The starting design is a 66-residue minibinder with three helices, set against a TIR domain-containing protein from oysters (Ostreidae).

Target sequence: MDNQINQYDAYVIAGDTEEDKLFLETMKSNLESSAFNLRLYIKSRDGPGDFDHQKESEIIMNSCEKIIVVLSRDFTQNEQCMYLLRVAISKSPGFHLRHIIPIHREECLAPSCIRFLTANDYTKEDIRTWFWPRVAACFKKNVINIRTAKKNLPAVVCLPDIIVDSFSSEKQQEWRNN

Starting binder sequence: SEEAEAQQAKDLQLILYLLENAAEMPSEEVERKIRILERQMAKYEPDSPIAQSYKFFIDLVKEAKQ

Predicted complex (target, then binder):
Amino acid sequence: MDNQINQYDAYVIAGDTEEDKLFLETMKSNLESSAFNLRLYIKSRDGPGDFDHQKESEIIMNSCEKIIVVLSRDFTQNEQCMYLLRVAISKSPGFHLRHIIPIHREECLAPSCIRFLTANDYTKEDIRTWFWPRVAACFKKNVINIRTAKKNLPAVVCLPDIIVDSFSSEKQQEWRNN
Amino acid sequence: SEEAEAQQAKDLQLILYLLENAAEMPSEEVERKIRILERQMAKYEPDSPIAQSYKFFIDLVKEAKQ
């Protein structure tokens, strides 16, 4: 069995519009929360100040399990996004693109090279409750990641709202009785 | 509706609990919780997006138990 550990669970490919930045904040607050504790690489936060094609490509190829692609009407006009997407596609040549997780933050047409993939549609408000858990479930080791995050998360423990909600004995007792 | 959304959020919390704990729980208890979730799913049209969300996670819980 492969026990290689990536530094990040996902590389996030997203544009630079204000709408992209707002969506990334929502994604971080959900996926990096104690509920899912995913380790996201977001170039505006984690990368070099100026875009570095070689550095970003190496992170995609060597340091990330999956690639999240945040799609918008402007995605294909963004040269950096399309470059990174092509690198992500090349990561698993000759087979299915199971490492690519498309997300539609708004109604838009996906780039043709990934249009055949099942995408996660954030515009569907009636199933919004299910959205982030469904994205998190794309990471097959999500159960392991959830257990690891719950076991050791000192910085999150210092956030009272999360601690009270996530580890309440009343909430755990409710689940046992269901 | 607001009440239906609250129930879905509660069911999702049960799902997350099961994904974390099912491997360590007695099989009968996991299956009983799965039946509870299947009854909630049955309230929605088959193949509706909400029913598909329940089914996706129920299948994942079954996989985590193994």
């Amino acid at each position: 069995m492969d026990n290689q550990i990536n530094q990040y669970d996902a590389y996030v490919i997203a544009g630079d519009t204000e709408e992209d930045k707002l969506f990334l904040e929502t994604m971080k607050s959900n996926l990096e929360s104690s509920a899912f504790n995913l380790r996201l690489y977001i170039k505006s936060r984690d990368g070099p100040g100026d875009f570095d094609h070689q550095k970003e490509s190496e992170i995609i190829m060597n340091s990330c399990e999956k690639i999240i692609v945040v799609l918008s009407r402007d995605f294909t006009q963004n040269e950096q996004c399309m470059y990174l997407l092509r690198v992500a596609i090349s990561k698993s040549p000759g087979f299915h693109l199971r490492h690519i997780i498309p997300i539609h933050r708004e109604e838009c047409l996906a780039p043709s090279c990934i249009r055949f993939l099942t995408a996660n549609d954030y515009t569907k408000e009636d199933i919004r409750t299910w959205f982030w858990p469904r994205v998190a479930a794309c990471f097959k080791k999500n159960v392991i990641n959830i257990r690891t995050a719950k076991k050791n998360l000192p910085a999150v423990v210092c956030l009272p709202d999360i601690i009270v909600d996530s580890f309440s004995s009343e909430k755990q007792q409710e689940w046992r009785n269901n | 509706s607001e009440e239906a959304e609250a129930q879905q959020a509660k069911d999702l919390q049960l799902i997350l609990y099961l994904l974390e704990n099912a491997a360590e729980m007695p099989s009968e208890e996991v299956e009983r919780k799965i039946r509870i979730l299947e009854r909630q799913m049955a309230k929605y049209e088959p193949d509706s997006p909400i029913a598909q969300s329940y089914k996706f996670f129920i299948d994942l819980v079954k996989e985590a138990k193994q």

All structures and outcomes here come from computational predictions of the interface, with nothing measured experimentally.

The binder's first and third helices gather around target W130. Binder Q8 hydrogen-bonds to this tryptophan, while L12, I15, S53, Y54 and F57 rest against it. Nearby, binder P49 meets target I127, and F56 covers target R134 and A137. Binder Q13, Y17 and K33 reach the target's tail around W175. This design is the first lead, and each trial alters whichever design leads at the time.

Would you expect L60V to help this binder engage the target? No, it is predicted to hinder engagement, and the starting design stays. L60, on the third helix, only grazes target A137, yet with the shorter, beta-branched valine the binder cannot be placed reliably. So light a contact does not explain the loss.

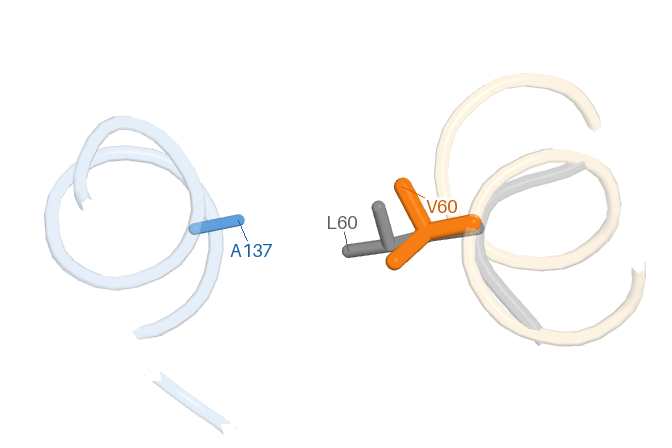
L60V near target A137, overlaid on the earlier pose, with the old side chain gray, the new one orange and the target blue. These views use one predicted model apiece and draw its polar contacts as dashes; the text counts only contacts that most of the models share.

Are K10R, L12V, E20R and N21Q together likely to make the binder stickier? No, it is predicted to be far less sticky, with no dependable pose. Among these first-helix residues, L12 lies against target T129, W130 and P133, whereas K10 merely brushes target E174, and E20 and N21 brush target R147. Shortening L12 is a plausible cause, though it is not tested alone.

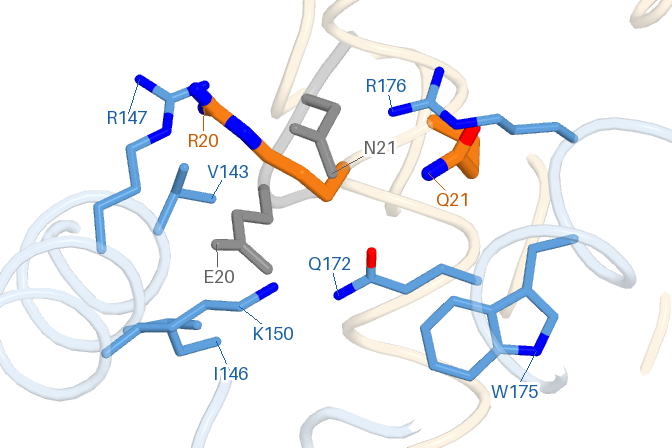
E20R and N21Q on the earlier pose, with target R147, K150 and W175.

Would A9K with L16S be considered an affinity-maturing change? Yes, predicted affinity rises, and this design becomes the current lead. In the first helix, K9 skims target T129 as the alanine did, while S16 gives up the leucine's faint contact with target F36. The binder repositions, and its E5 gains a hydrogen bond to target T129. The benefit may come from that new seating, but neither substitution can be credited separately.

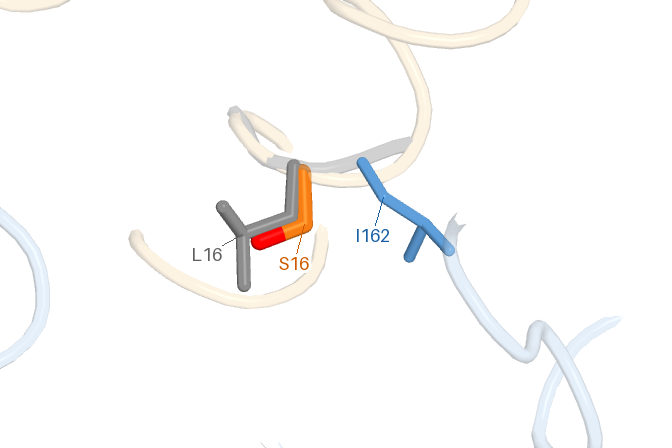
L16S near target I162, with the old binder overlaid on the new pose.

Does E20Q compromise binding? No, predicted binding is about the same, and the current lead stays. The pose moves, but neither glutamate nor glutamine holds a lasting target contact from this first-helix site, which may be why removing the charge matters little.

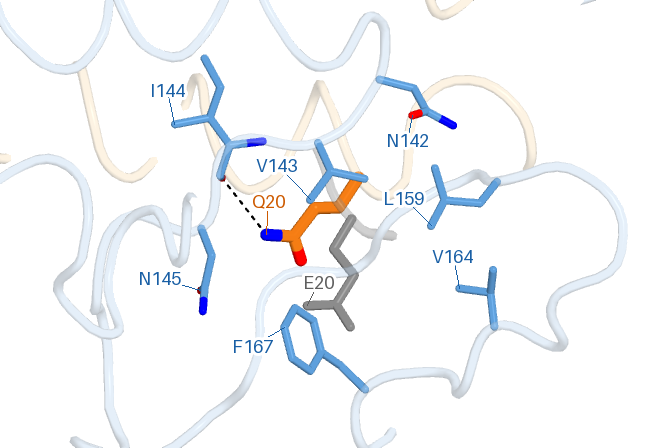
E20Q with target residues including V143, L159 and F167.

Should E5D, M25F, E29R and L60M help the binder engage? No, they are expected to hinder it greatly and are dropped. The shorter D5 loses the hydrogen bond to target T129, while M60 grazes target A137 much as leucine did. In the altered pose, loop residue F25 brushes target R176, second-helix R29 bonds to the R176 backbone and meets target N178, and binder Q13 reaches target F167. These new contacts apparently cannot offset what the combination costs.

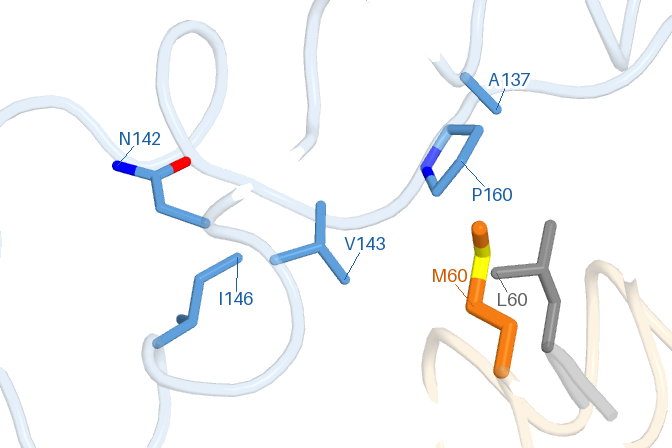
L60M with target A137, V143, I146 and P160.

Is P26L likely to make the binder stickier? No, predicted binding is essentially unchanged, so proline stays. The binder shifts, but this loop position has no stable target contact with either side chain, so leucine seems to have nothing to grip.

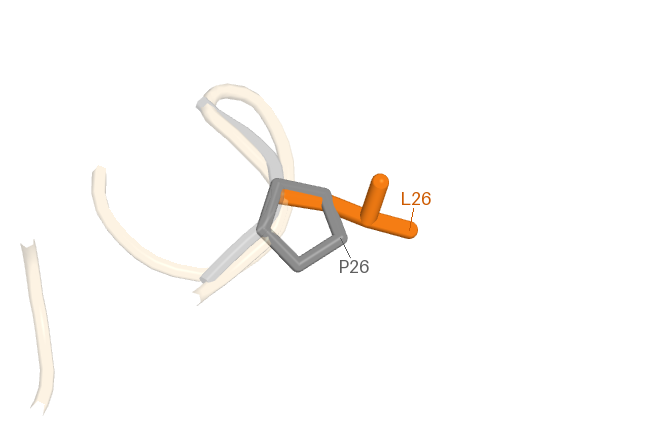
P26L, with the old binder overlaid on the new pose and no target residue close enough to draw.

Would Q13L with L60V mature affinity? No, the pair erodes predicted affinity and is set aside. In the current lead, first-helix Q13 has no regular partner. As the pose changes, L13 nestles among target L159, V164, F167 and W175, while V60 loses touch with target A137. Those hydrophobic neighbors suit leucine, but L60V alone hurt the starting design and may outweigh any benefit.

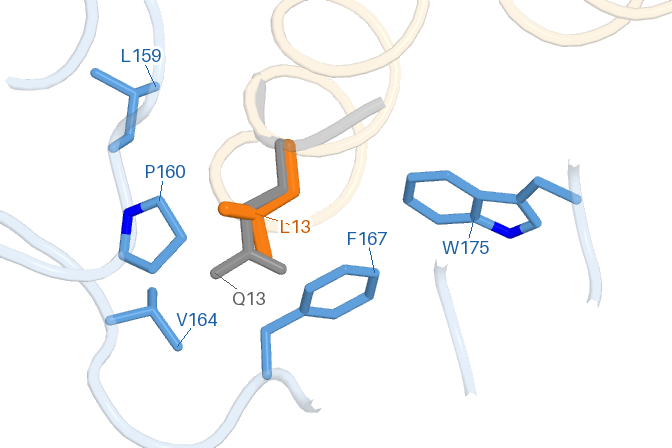
Q13L with target L159, V164, F167 and W175, the old binder overlaid on the new pose.

Do P26Y, E29L, I50F and L60W compromise binding? Yes, predicted binding falls far below the current lead's, and no convincing pose emerges. Binder P26 and E29 have no settled contacts to lose, but on the third helix I50 leans on target I127 and L60 skims target A137. Bulky rings might crowd that face, though the individual effects cannot be separated.

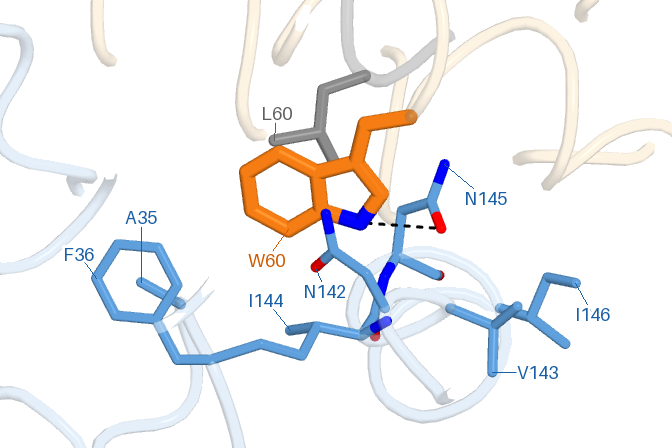
L60W with target F36, N142, V143 and I146.

Would you expect E29Q to help engagement? No, modelled engagement weakens, so glutamate remains. Where second-helix E29 has no lasting contact, Q29 hydrogen-bonds to the backbone of target R176 and rests on target N178. The binder moves, bringing its Q13 against target F167 and its K33 into a hydrogen bond with the N178 backbone. These gains leave the decline unexplained, and show that added contacts need not improve a design.

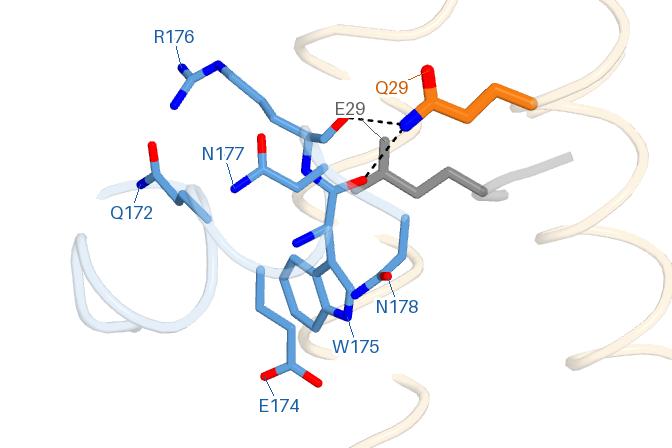
E29Q with target W175, R176 and N178.

Are L12Y and L19D likely to make the binder stickier? No, it is predicted to be much less sticky than the current lead. On the first helix, Y12 keeps the leucine's contacts with target W130 and P133 but loses T129. D19 trades nonpolar contact with target L159 for a salt bridge to target K140. The pose changes, and binder E5 loses its bond to T129. The new charge pair seems a poor exchange for that fit.

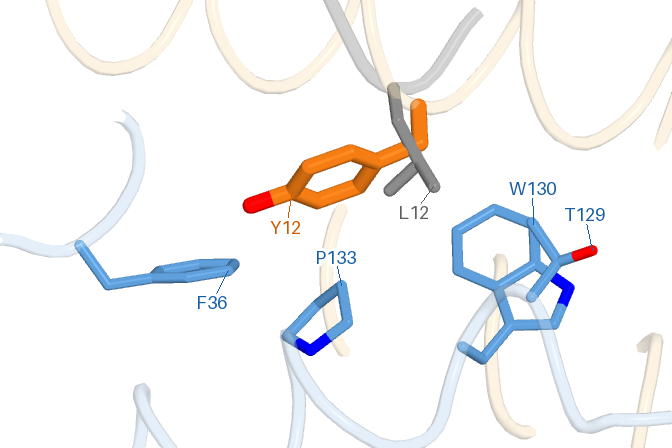
L12Y with target F36, T129, W130 and P133.

Would P26Q, Y54F, F56D and L60S count as affinity-maturing? No, computed affinity drops steeply, no reliable placement is found, and the current lead holds. Loop residue P26 has no steady partner, but on the third helix Y54 meets target W130, F56 covers target R134 and A137, and L60 brushes A137. Aspartate might seem a natural match for arginine, yet it cannot supply phenylalanine's broad surface. That is one possible cause among these substitutions.

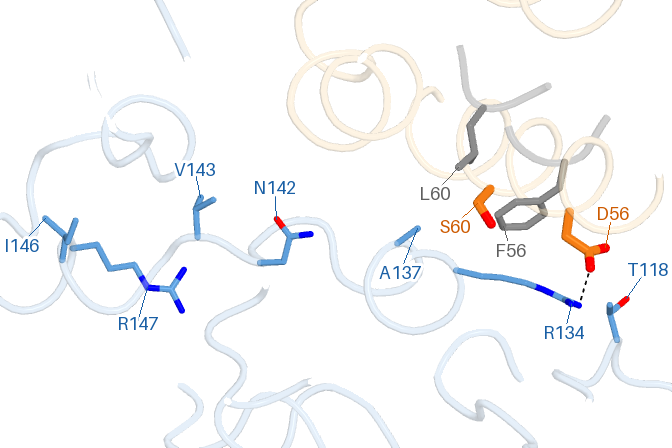
F56D and L60S with target R134, A137 and V143.

Does R32K with F57T compromise binding? Yes, predicted binding suffers badly, the pose becomes uncertain, and neither is kept. Second-helix R32 makes no consistent target contact, whereas third-helix F57 sits against target W130, P133 and R134. Replacing this central ring with a small polar side chain is the likelier source of trouble.

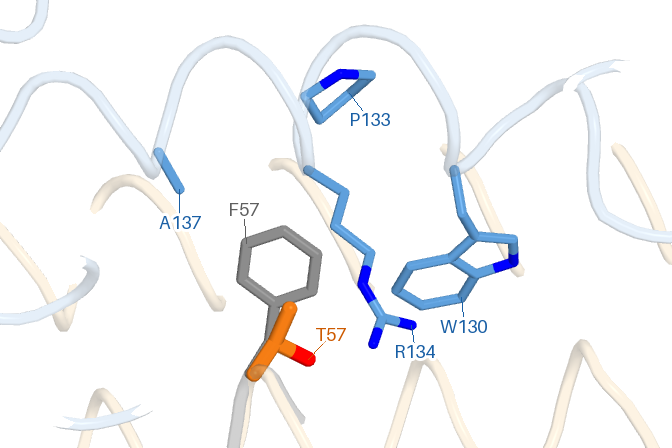
F57T on the earlier pose, with target W130, P133, R134 and A137.

Should S27D and I50T help the binder engage? No, they are expected to hinder it, so the current lead stands. Position 27, on the second helix, lacks a firm contact either way. In the shifted pose, T50 only skims target D126 and I127, where isoleucine lay snugly on I127. Losing that hydrophobic pairing may account for the decline.

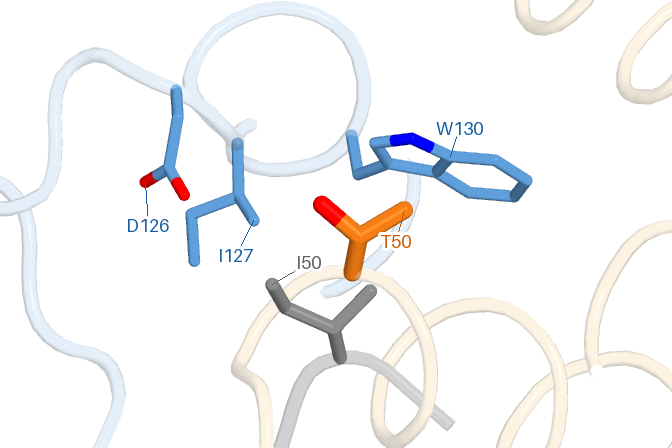
I50T with target D126, I127 and W130.

Are Q8A, E20Q, F57L and E63K likely to make the binder stickier? No, it is predicted to be far less sticky than the current lead, without a trustworthy pose. Alanine cannot make Q8's hydrogen bond to target W130, and leucine lacks the ring that F57 sets against the same residue. E20Q alone changed little and third-helix E63 only grazes target V157, so suspicion falls mainly on the substitutions around W130.

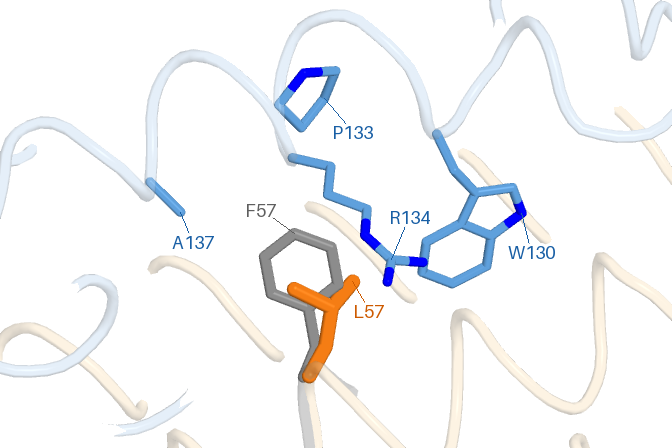
F57L on the earlier pose, with target W130, P133, R134 and A137.

Would S53N be considered affinity-maturing? Yes, it improves predicted affinity and joins A9K and L16S in the current lead. The pose adjusts, and this third-helix residue keeps its contact with target W130 while adding a hydrogen bond to target R134. Asparagine's greater reach probably lets it span both.

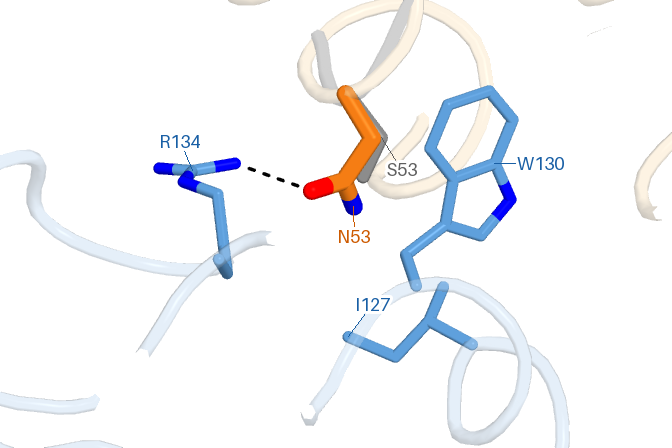
S53N with target I127, W130 and R134, the old binder overlaid on the new pose.

Do E20D, Q52R, N53M and E63Q compromise binding? They don't; they strengthen predicted binding, and all enter the current lead. On the third helix, previously unengaged position 52 now forms a salt bridge with target D165. M53 gives up the hydrogen bond but lies along target W130 and R134. Position 63 swaps a glancing contact with target K151 for similar ones with target V143, I146 and R147. Binder D20 now brushes target K140, and binder L60 settles on V143. Charge pairing and closer packing may both contribute, but neither is isolated.

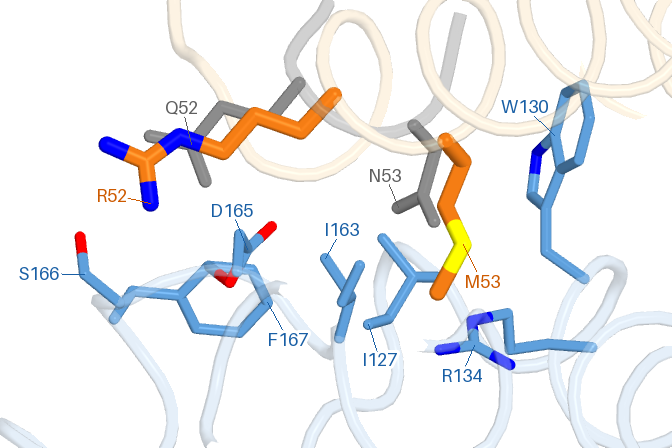
N53M and Q52R with target W130, R134 and D165.

Would you expect K9Y with L60S to help engagement? No, modelled engagement is much poorer, and both are discarded. Y9 rests on target T129 just as lysine does in the current lead, but S60 loses the leucine's hold on target V143. The binder shifts, bringing its I50 against target D126 and I127. Serine may be too small and polar for its site, although tyrosine could share the blame.

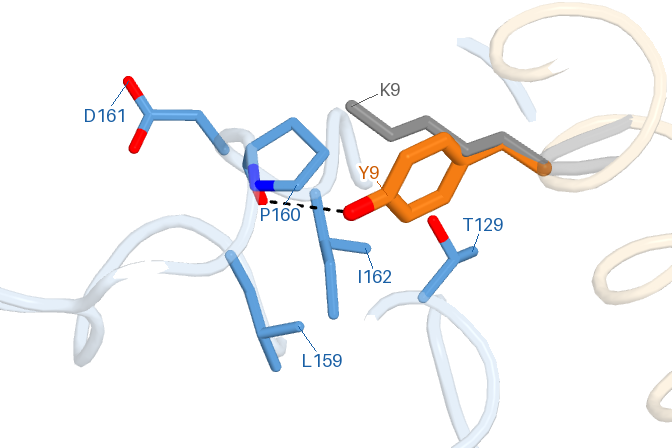
K9Y with target T129, L159 and I162, the old binder overlaid on the new pose.

Are E5Q and M53W likely to make the binder stickier? No, it is predicted to be far less sticky than the current lead, and its placement is unresolved. E5 hydrogen-bonds to target T129, and M53 fits against target W130 and R134. Neutral glutamine may weaken that bond, or tryptophan may be too large for the space.

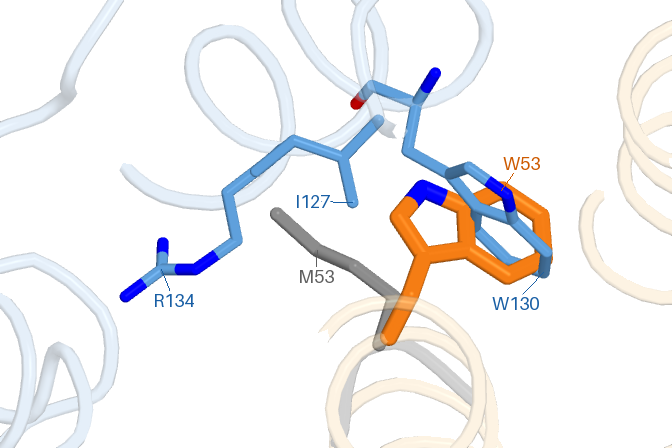
M53W on the earlier pose, with target I127, W130 and R134.

The best design overall carries A9K, L16S, E20D, Q52R, S53M and E63Q. It is predicted to bind far better than the starting design, and its interface is modelled with confidence.

Final binder sequence: SEEAEAQQKKDLQLISYLLDNAAEMPSEEVERKIRILERQMAKYEPDSPIARMYKFFIDLVKQAKQ

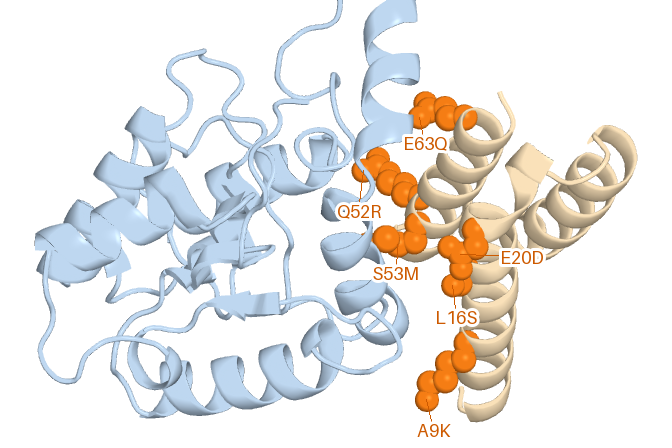
The final complex, with the target pale blue, the binder pale orange and side chains that differ from the start as orange spheres.

The predictions favor a binder that surrounds target W130 and covers the neighboring helical surface. On the binder's first helix, that means hydrogen-bonding side chains at E5 and Q8 for target T129 and W130, K9 lying along T129, and aliphatic L12 and I15. On the third helix, it means aromatic Y54, F56 and F57 spread over target W130, P133, R134 and A137. Binder position 53 does well with a side chain that reaches both W130 and R134, as asparagine and methionine do. The best design also sets positively charged R52 opposite target D165 and keeps L60 against target V143.

The predictions discourage replacing binder L12 or L60, removing the rings at 56 and 57, or making I50 polar, though most of this evidence comes from combined substitutions. They show no gain from the lone substitutions at binder positions 20 and 26, and designs that reach from position 29 to the target's tail fare worse. What they favor is an intact hydrophobic core around W130, with well-matched polar contacts at its rim.